# Mutating a minibinder against ribosomal protein uL30

The target was large ribosomal subunit protein uL30.

Target sequence: MSDDEKTILAIRVRGQVRVRPQIETTLDNLLLIRLHHARLITMNQSMSGMITKVKDYITWGEPSLELIEQLLTKRGRLPGNRRLTDEYVKANSDYKSIKAFAKALVKGEAKISDVKDLKPIFRLTPPSKGYRGKTKLPIGMGGVTGYRGEGINDLAQRMI

Starting binder sequence: DAEEAFRRLRAEMRGEHRVLLEAVRKGEGSEETLRKRMNALMLFYMREFSKLGVSPEARAELSAEMAEMFNELDRALDELKAREAQ

Here is the predicted structure of the unmutated complex.
Amino acid sequence: MSDDEKTILAIRVRGQVRVRPQIETTLDNLLLIRLHHARLITMNQSMSGMITKVKDYITWGEPSLELIEQLLTKRGRLPGNRRLTDEYVKANSDYKSIKAFAKALVKGEAKISDVKDLKPIFRLTPPSKGYRGKTKLPIGMGGVTGYRGEGINDLAQRMI
Amino acid sequence: DAEEAFRRLRAEMRGEHRVLLEAVRKGEGSEETLRKRMNALMLFYMREFSKLGVSPEARAELSAEMAEMFNELDRALDELKAREAQ
């Protein structure tokens, strides 16, 4: 559906200890299984409901083309923990390069699964210089969780 | 032009935010229903603003404003939910 094609980046910022089962189930369904894991998600009304359920454990926003390209290049993984390359994308999808694929992703025209065997979870490192806030509080209250708009790009870059 | 469209869209968003925030504070609907309205509003404006080519500075200002507005609504909705539980 055309209204449902906006791509967002979601990052899990709280760990698995003492997480309520319903919350952990929703995080698992989003493939945000461990602390510092990230996903590119196609946002629609149904997905916004899932994001709401786990809002205290993630932060999310609109990724730039540059960030998606860096994410794919530096953190994209294939079976055997191999890195994604332009050659692989060309041979295993309808896209001619990582950049072309990233362009389609940012527009909501592609999904991670459009490149054969590309792993859907990006394993990121803890952010350099920390999260700059309390991970148990939302953005705007001295914390980290929830919607941060394009501010997701600065955070994610410190985690690549 | 794109700058005028951007300003008009921001003004529209501010108006929609004020109306929804008032409804939330007055409890004019359940938390569940009003949150669905907030999520739809957020999604709508994320899409509409993505169609406009404006300076990076204008886009950064918008991004900060959207985050503030929707986080304010989110907090008000959490408060409404707490009142519904009593």
């Amino acid at each position: 559906m055309s209204d449902d094609e906006k791509t967002i980046l979601a990052i899990r910022v709280r760990g698995q200890v003492r997480v309520r089962p319903q919350i952990e189930t929703t995080l698992d369904n989003l493939l945000l299984i461990r602390l510092h894991h990230a996903r590119l998600i196609t946002m629609n009304q149904s997905m916004s409901g899932m994001i709401t359920k786990v809002k205290d454990y993630i932060t999310w926003g609109e990724p730039s083309l540059e960030l998606i390209e860096q994410l794919l290049t530096k953190r994209g993984r294939l079976p055997g923990n191999r890195r994604l390359t332009d050659e692989y994308v060309k041979a295993n999808s309808d896209y001619k390069s990582i950049k072309a694929f990233a362009k389609a992703l940012v527009k909501g025209e592609a999904k991670i699964s459009d490149v054969k065997d590309l792993k859907p979870i990006f394993r990121l490192t803890p952010p350099s210089k920390g999260y700059r806030g309390k991970t148990k509080l939302p953005i705007g209250m001295g914390g980290v969780t929830g919607y941060r708009g394009e501010g997701i790009n600065d955070l994610a870059q410190r985690m690549i | 032009d794109a700058e005028e469209a951007f300003r008009r869209l921001r003004a529209e968003m501010r108006g929609e935010h004020r109306v929804l925030l008032e409804a939330v504070r007055k409890g004019e609907g359940s938390e569940e229903t009003l949150r669905k309205r907030m999520n739809a509003l957020m999604l709508f404006y994320m899409r509409e603003f993505s169609k406009l080519g404006v300076s990076p500075e204008a886009r950064a200002e918008l991004s900060a404003e959207m985050a503030e507005m929707f986080n304010e609504l989110d907090r008000a909705l959490d408060e409404l939910k707490a009142r519904e539980a009593q």

Every structure and binding outcome here came from prediction, and none from measurement.

## Trial 1: R35->E/D74->S/R75->L

In the starting design, the first reference, binder R35 rested on target T52, near the similarly charged K55. Binder D74 formed a salt bridge with that lysine, and R75 lay against target M141.

Predicted binding was sharply reduced. E35 still touched T52 and L75 reached target P138 and M141, but S74 met K55 without a salt bridge. Binder D78 now sat near the like charge of target D56, while binder M46 and R59 lost target W60 and E150, respectively. These losses may have outweighed any relief of repulsion at position 35.

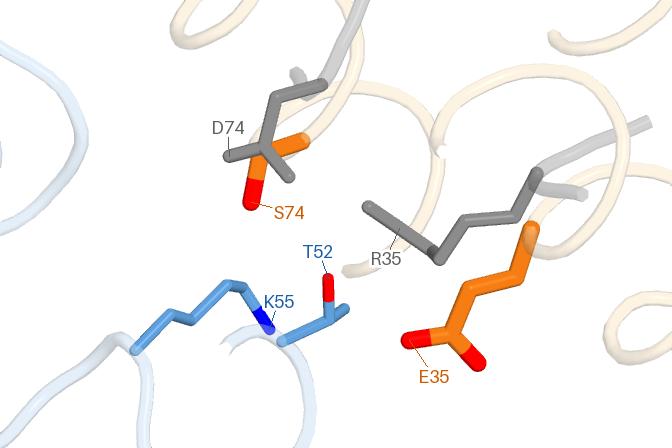
R35->E and D74->S beside target T52 and K55, with old side chains gray, new ones orange and target residues blue. Here and below, any dashes link polar atoms that lie close in one sampled model; only those that persist from model to model count as bonds in the text.

## Trial 2: N39->Q/L43->V/S63->D

Binder N39 touched target S48 and hydrogen-bonded to T52, L43 sat against target M43 and N44, and S63 hydrogen-bonded to the backbone of target E150.

The combination greatly reduced predicted binding, leaving no reliable pose. An aspartate beside E150 could be repelled, and valine is shorter and less suited to helices than leucine, but neither effect was isolated.

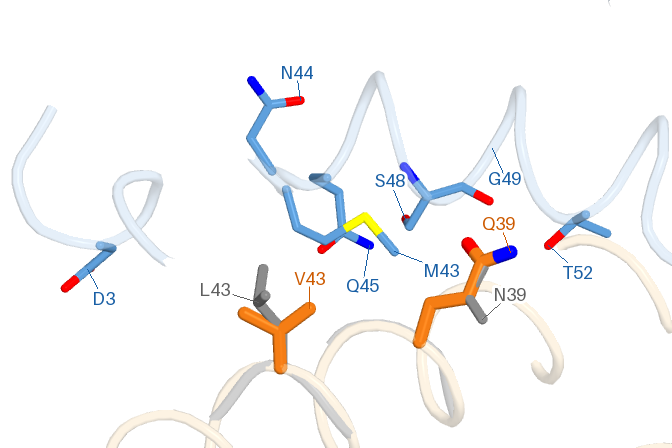
N39->Q and L43->V overlaid on the reference pose, with target M43, N44, S48 and T52.

## Trial 3: K36->R/L43->W/A67->K

Binder K36 only grazed target Q45, L43 contacted target M43 and N44, and A67 lay against target R148.

Predicted binding was much reduced, and the binder could not be placed with confidence. Tryptophan may have been too bulky at 43, and lysine at 67 would have brought positive charge toward R148.

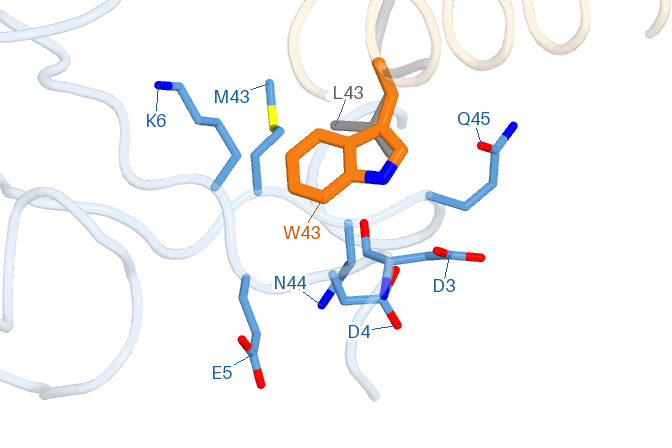
L43->W overlaid on the reference pose, near target D4, M43 and N44.

## Trial 4: R35->Q/D74->E

Both binder positions lay near target K55: R35 as a like charge resting on T52, and D74 as a salt-bridge partner.

The pair reduced predicted binding severely, and no dependable complex emerged. Glutamate keeps the charge of aspartate but reaches farther, so geometry may matter here, or the arginine may have been useful despite its charge.

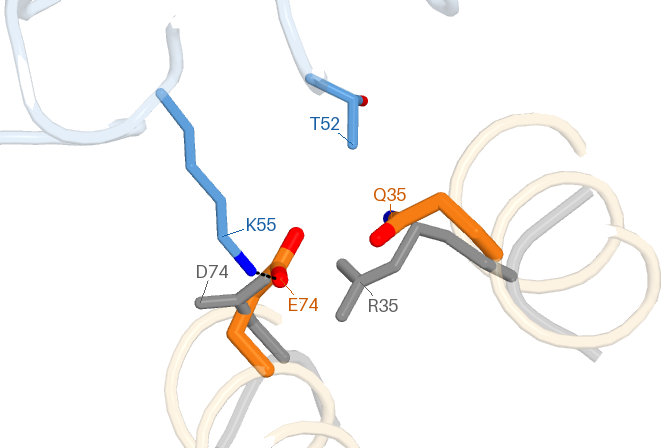
R35->Q and D74->E with target T52 and K55.

## Trial 5: A40->L/R59->T

Binder A40, in helix 2, made only glancing contact with target Q45. R59, in helix 3, leaned on target E150.

A large reduction in predicted binding followed. L40 settled against Q45, whereas T59 scarcely reached E150. Losing a long, positive side chain beside a glutamate was a plausible cause, although the leucine could also have contributed.

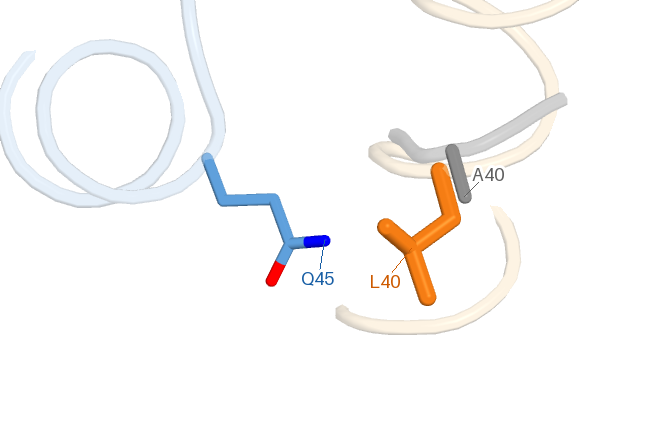
A40->L beside target Q45.

## Trial 6: R59->P/A67->F

Binder R59 contacted target E150, and the small A67 faced target R148.

Predicted binding was heavily reduced, with no trustworthy pose. Proline lacks the backbone NH that helical hydrogen bonding uses and offers no charge to E150. Phenylalanine may also have crowded the target loop carrying R148.

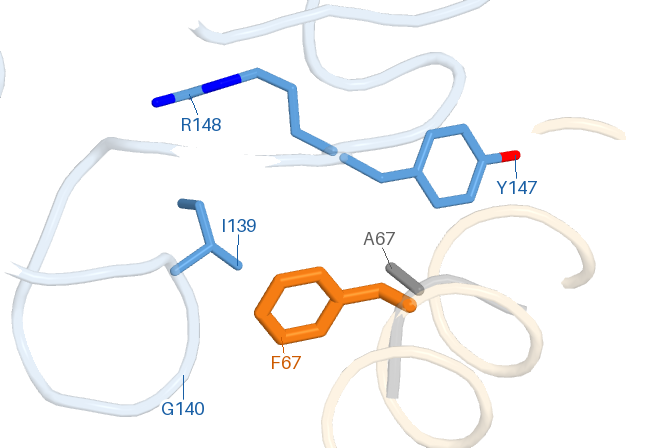
A67->F overlaid on the reference pose, with target I139, G140, Y147 and R148.

## Trial 7: M46->Y/A67->I/R75->F

Binder M46 lay across target W60 and E62, A67 touched target R148, and R75 touched target M141.

Together these mutations reduced predicted binding drastically, and the binder's placement became uncertain. Each introduced a ring or a branch, which may have fitted poorly where a small or flexible side chain had been.

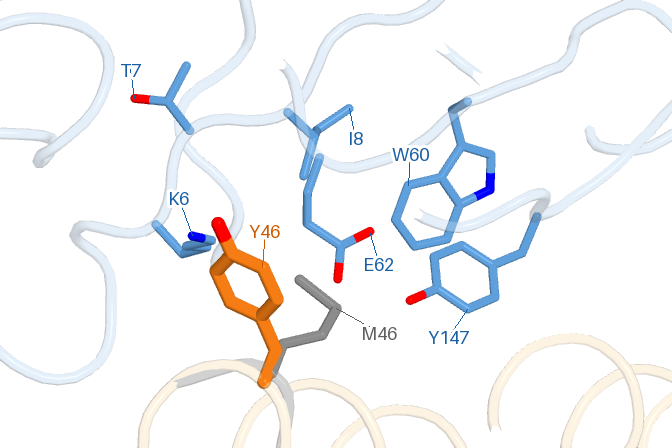
M46->Y overlaid on the reference pose, among target K6, W60, E62 and Y147.

## Trial 8: M46->L

This mutation exchanged the binder methionine on target W60 and E62 for a branched side chain of similar size.

Predicted binding was essentially unchanged, and the reference kept M46. Leucine touched the same target residues, although binder N39 lost its contact with target S48. The site apparently accepted either medium-sized hydrophobic residue.

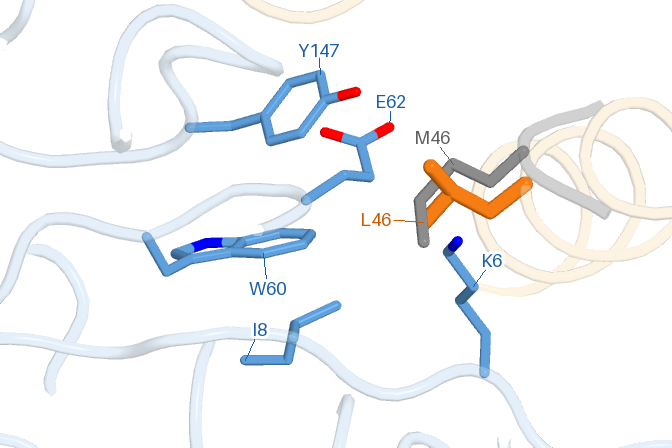
M46->L with target K6, I8, W60, E62 and Y147.

## Trial 9: R75->M

Binder R75, in helix 3, rested against M141 in a target loop.

This mutation alone greatly reduced predicted binding and left no credible pose. The contact with M141 did not explain that, since methionine should also pack there. All the replacements tried at 75 were hydrophobic, so arginine's charged, water-compatible tip may have mattered.

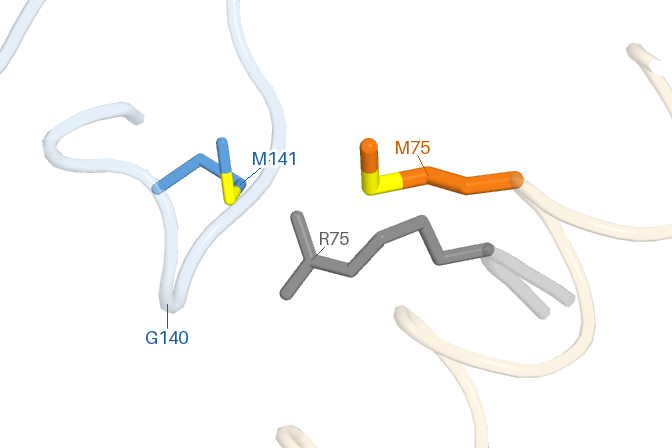
R75->M beside target G140 and M141.

## Trial 10: R35->E/N39->A

Binder R35 and N39, a helical turn apart, both met target T52, the first by packing and the second through a hydrogen bond.

Predicted binding was again strongly reduced, without a reliable pose. Alanine could not supply that hydrogen bond, and placing an acid near target K55 evidently did not compensate.

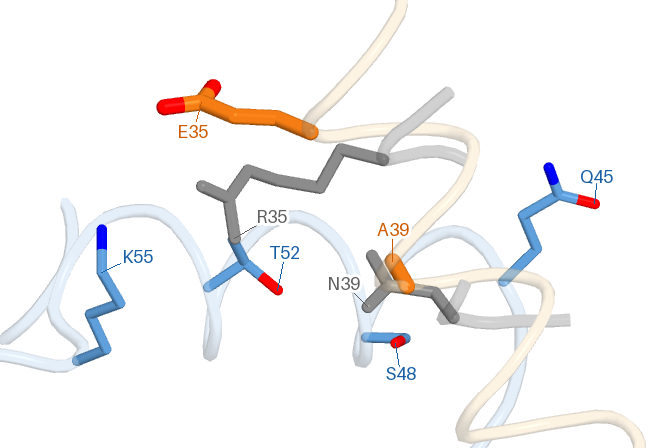
N39->A and R35->E with target Q45, S48, T52 and K55.

## Trial 11: M13->L/N39->T/M46->I

Binder M13, in helix 1, had no stable contact with the target. N39 touched target S48 and hydrogen-bonded to T52, while M46 lay on target W60 and E62.

Predicted binding was greatly improved, and this variant became the reference. T39 hydrogen-bonded to S48 and also touched target Q45. I46 contacted target K6 and E62, and L13 remained off the interface. Binder K36 now packed against Q45, and R59 formed a salt bridge with target E150. The shorter threonine may have let helix 2 settle better against the target helix, though this trial could not apportion the credit.

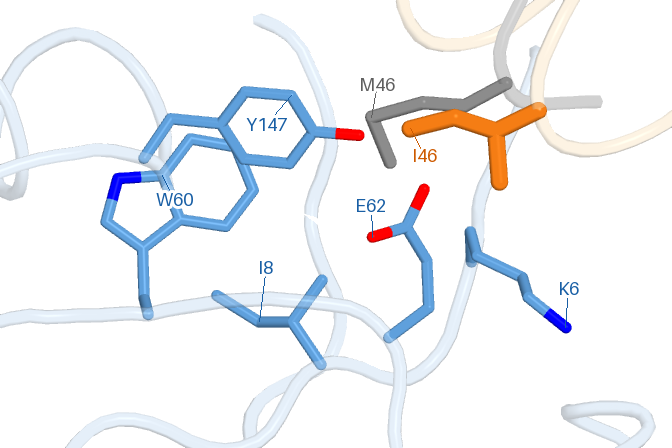
M46->I among target K6, I8, W60, E62 and Y147.

## Trial 12: I46->M

Binder I46 touched target K6 and E62, and this mutation restored the original methionine.

The reversion improved predicted binding and was carried forward. M46 kept those contacts and added target W60 and Y147. Its long, flexible chain probably reached the aromatic rings better than isoleucine, which branches close to the backbone. The previous gain thus seemed to have come despite I46.

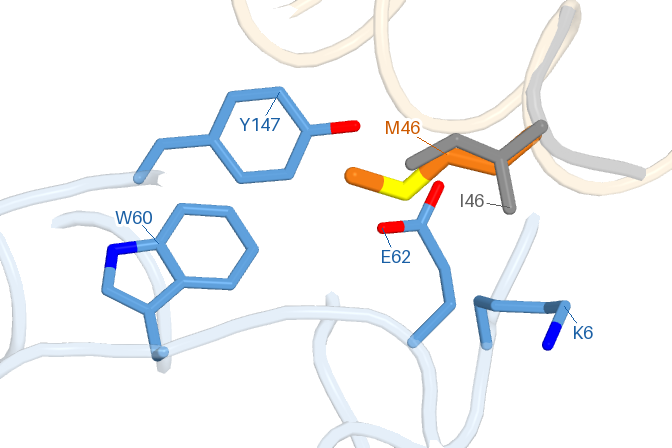
I46->M with target K6, W60, E62 and Y147.

## Trial 13: L43->W/A67->F

In the current reference, binder L43 touched target D4, M43 and N44, while A67 lay against target Y147 and R148.

Predicted binding was reduced by a wide margin, and no convincing pose remained. Both substitutions had accompanied large losses before, suggesting that at least one site lacked room for an aromatic ring.

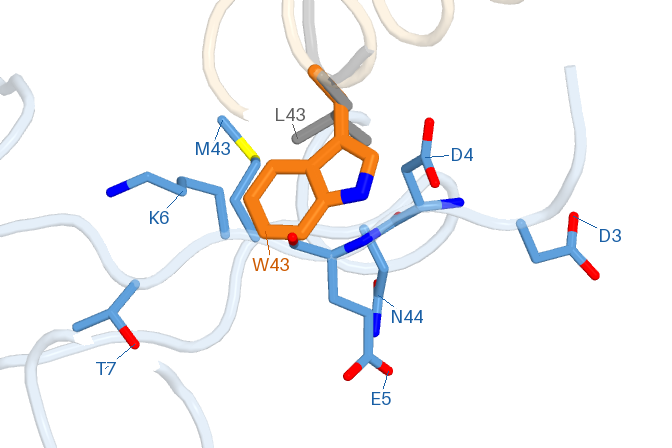
L43->W overlaid on the reference pose, with target D4, E5, M43 and N44.

## Trial 14: F49->H/M69->K

Neither binder F49, in helix 2, nor M69, in helix 3, contacted the target consistently.

With both replaced, predicted binding was improved, giving a new reference. H49 packed against target E150, while K69 made no lasting target contact. Binder R47 traded a salt bridge with target D4 for a hydrogen bond to the backbone of E5. A polar ring may suit the glutamate better than phenylalanine did, but K69 could have helped indirectly, for instance by making the binder's surface more polar.

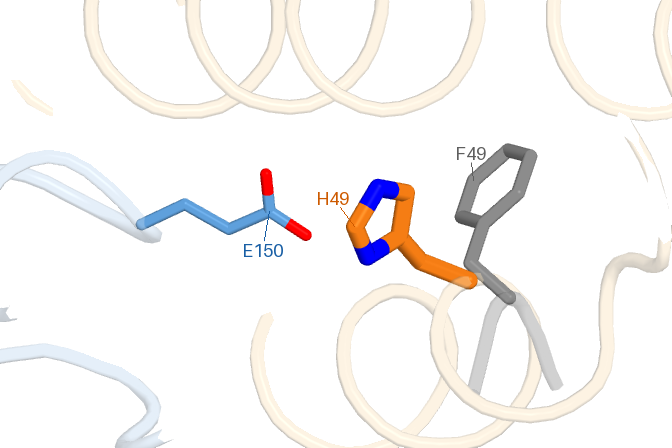
F49->H beside target E150.

## Trial 15: M66->F/N71->Q/D78->E

Binder M66 brushed target E62 and Y147, N71 hydrogen-bonded to the backbone of Y147, and D78 formed a salt bridge with target K55.

These mutations reduced predicted binding. F66 packed on Y147, Q71 kept its hydrogen bond and reached target I139, and E78 kept the salt bridge. However, binder M46 lost Y147, and L43 and R47 both lost target E5. The larger side chains on helix 3 may have gained their contacts at the expense of helix 2.

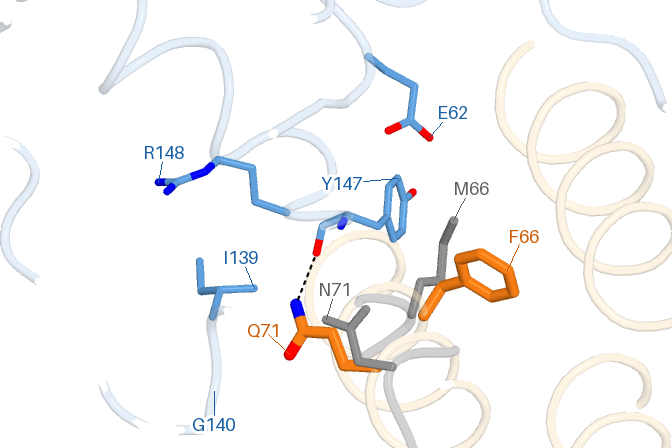
N71->Q and M66->F with target E62, I139, Y147 and R148.

## Trial 16: T39->N

Binder T39 touched target Q45 and hydrogen-bonded to S48. This mutation put back the starting asparagine.

Predicted binding was reduced, so threonine stayed. N39 hydrogen-bonded to target T52 again, while binder K36 lost its packing and backbone hydrogen bond with Q45, and L43 lost target D4. This single change showed that the predictions preferred T39, probably because it let neighboring residues engage as well.

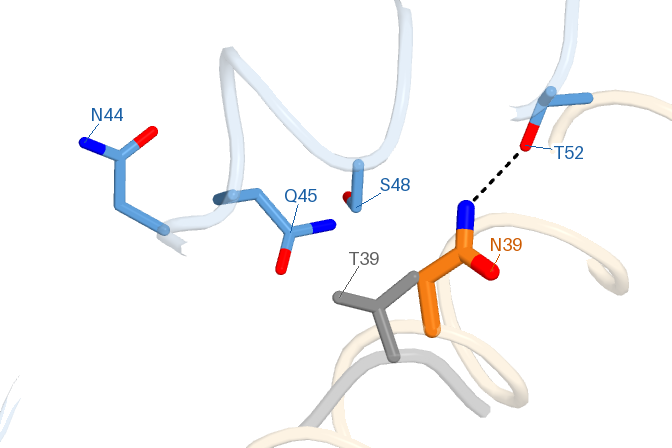
T39->N with target N44, Q45, S48 and T52.

## Trial 17: L43->T/N71->H/D74->S

Binder L43 contacted target D4, E5, M43 and N44. N71 hydrogen-bonded to the backbone of target Y147, and D74 paired with target K55.

The result was a steep reduction in predicted binding, with no pose that could be trusted. Threonine offered less hydrophobic surface, histidine may have missed the backbone hydrogen bond, and serine could not form a salt bridge. Any of these might have been responsible.

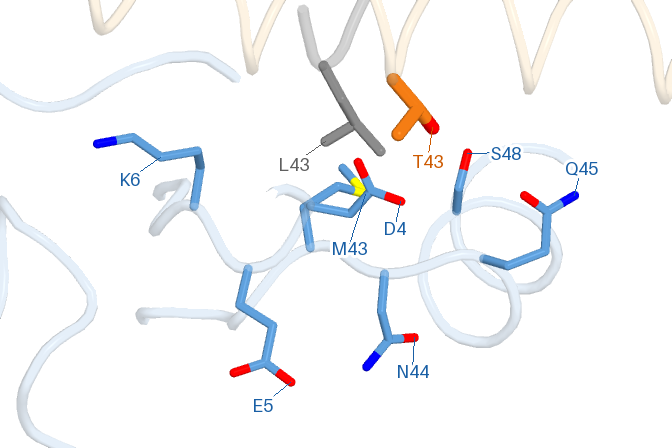
L43->T among target D4, E5, M43 and N44.

## The final design

The best design came from trial 14 and carried M13->L/N39->T/F49->H/M69->K. Its predicted binding was greatly improved over the start, and its interface was modelled with confidence.

Final binder sequence: DAEEAFRRLRAELRGEHRVLLEAVRKGEGSEETLRKRMTALMLFYMREHSKLGVSPEARAELSAEMAEKFNELDRALDELKAREAQ

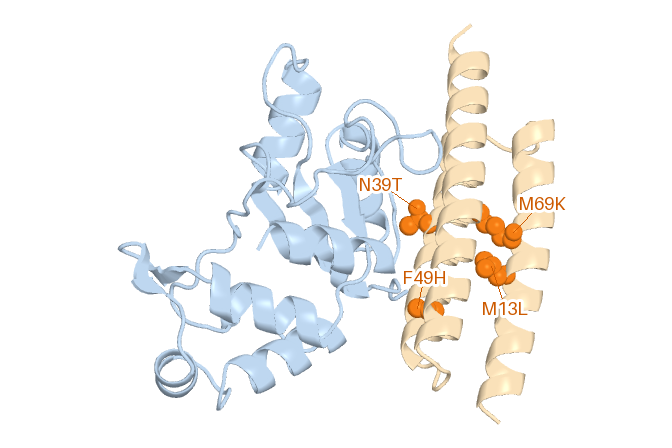
The final complex, with the target pale blue, the binder pale orange and side chains that differ from the start as orange spheres.

## What this target wants from a binder

Helices 2 and 3 of the binder carried the interface. On helix 2, the predictions favored a small hydroxyl-bearing residue at 39, with threonine bonding to target S48 and K36 engaging Q45. They also favored a medium, flexible hydrophobic residue at 46, near target K6, E62 and Y147. Methionine was preferred to isoleucine, and leucine matched methionine in the starting design. Binder M42 covered target W60 and Y147 but was never varied.

Around target E150, the best design placed R59 for a salt bridge, S63 for a backbone hydrogen bond and H49 for packing, although H49 was never tested apart from K69. Farther along helix 3, A67 and F70 lay against target Y147, N71 bonded to its backbone, and the acids D74 and D78 paired with target K55. The predictions favored keeping arginine at 75, beside target M141.

The changes to avoid, on these predictions, were hydrophobic replacement of R75 and, more tentatively, enlarging A67 or replacing R35, L43, R59 or D74. The latter were only ever tested alongside other mutations. Overall, the predictions favored modestly sized side chains that preserved their neighbors' contacts over added bulk.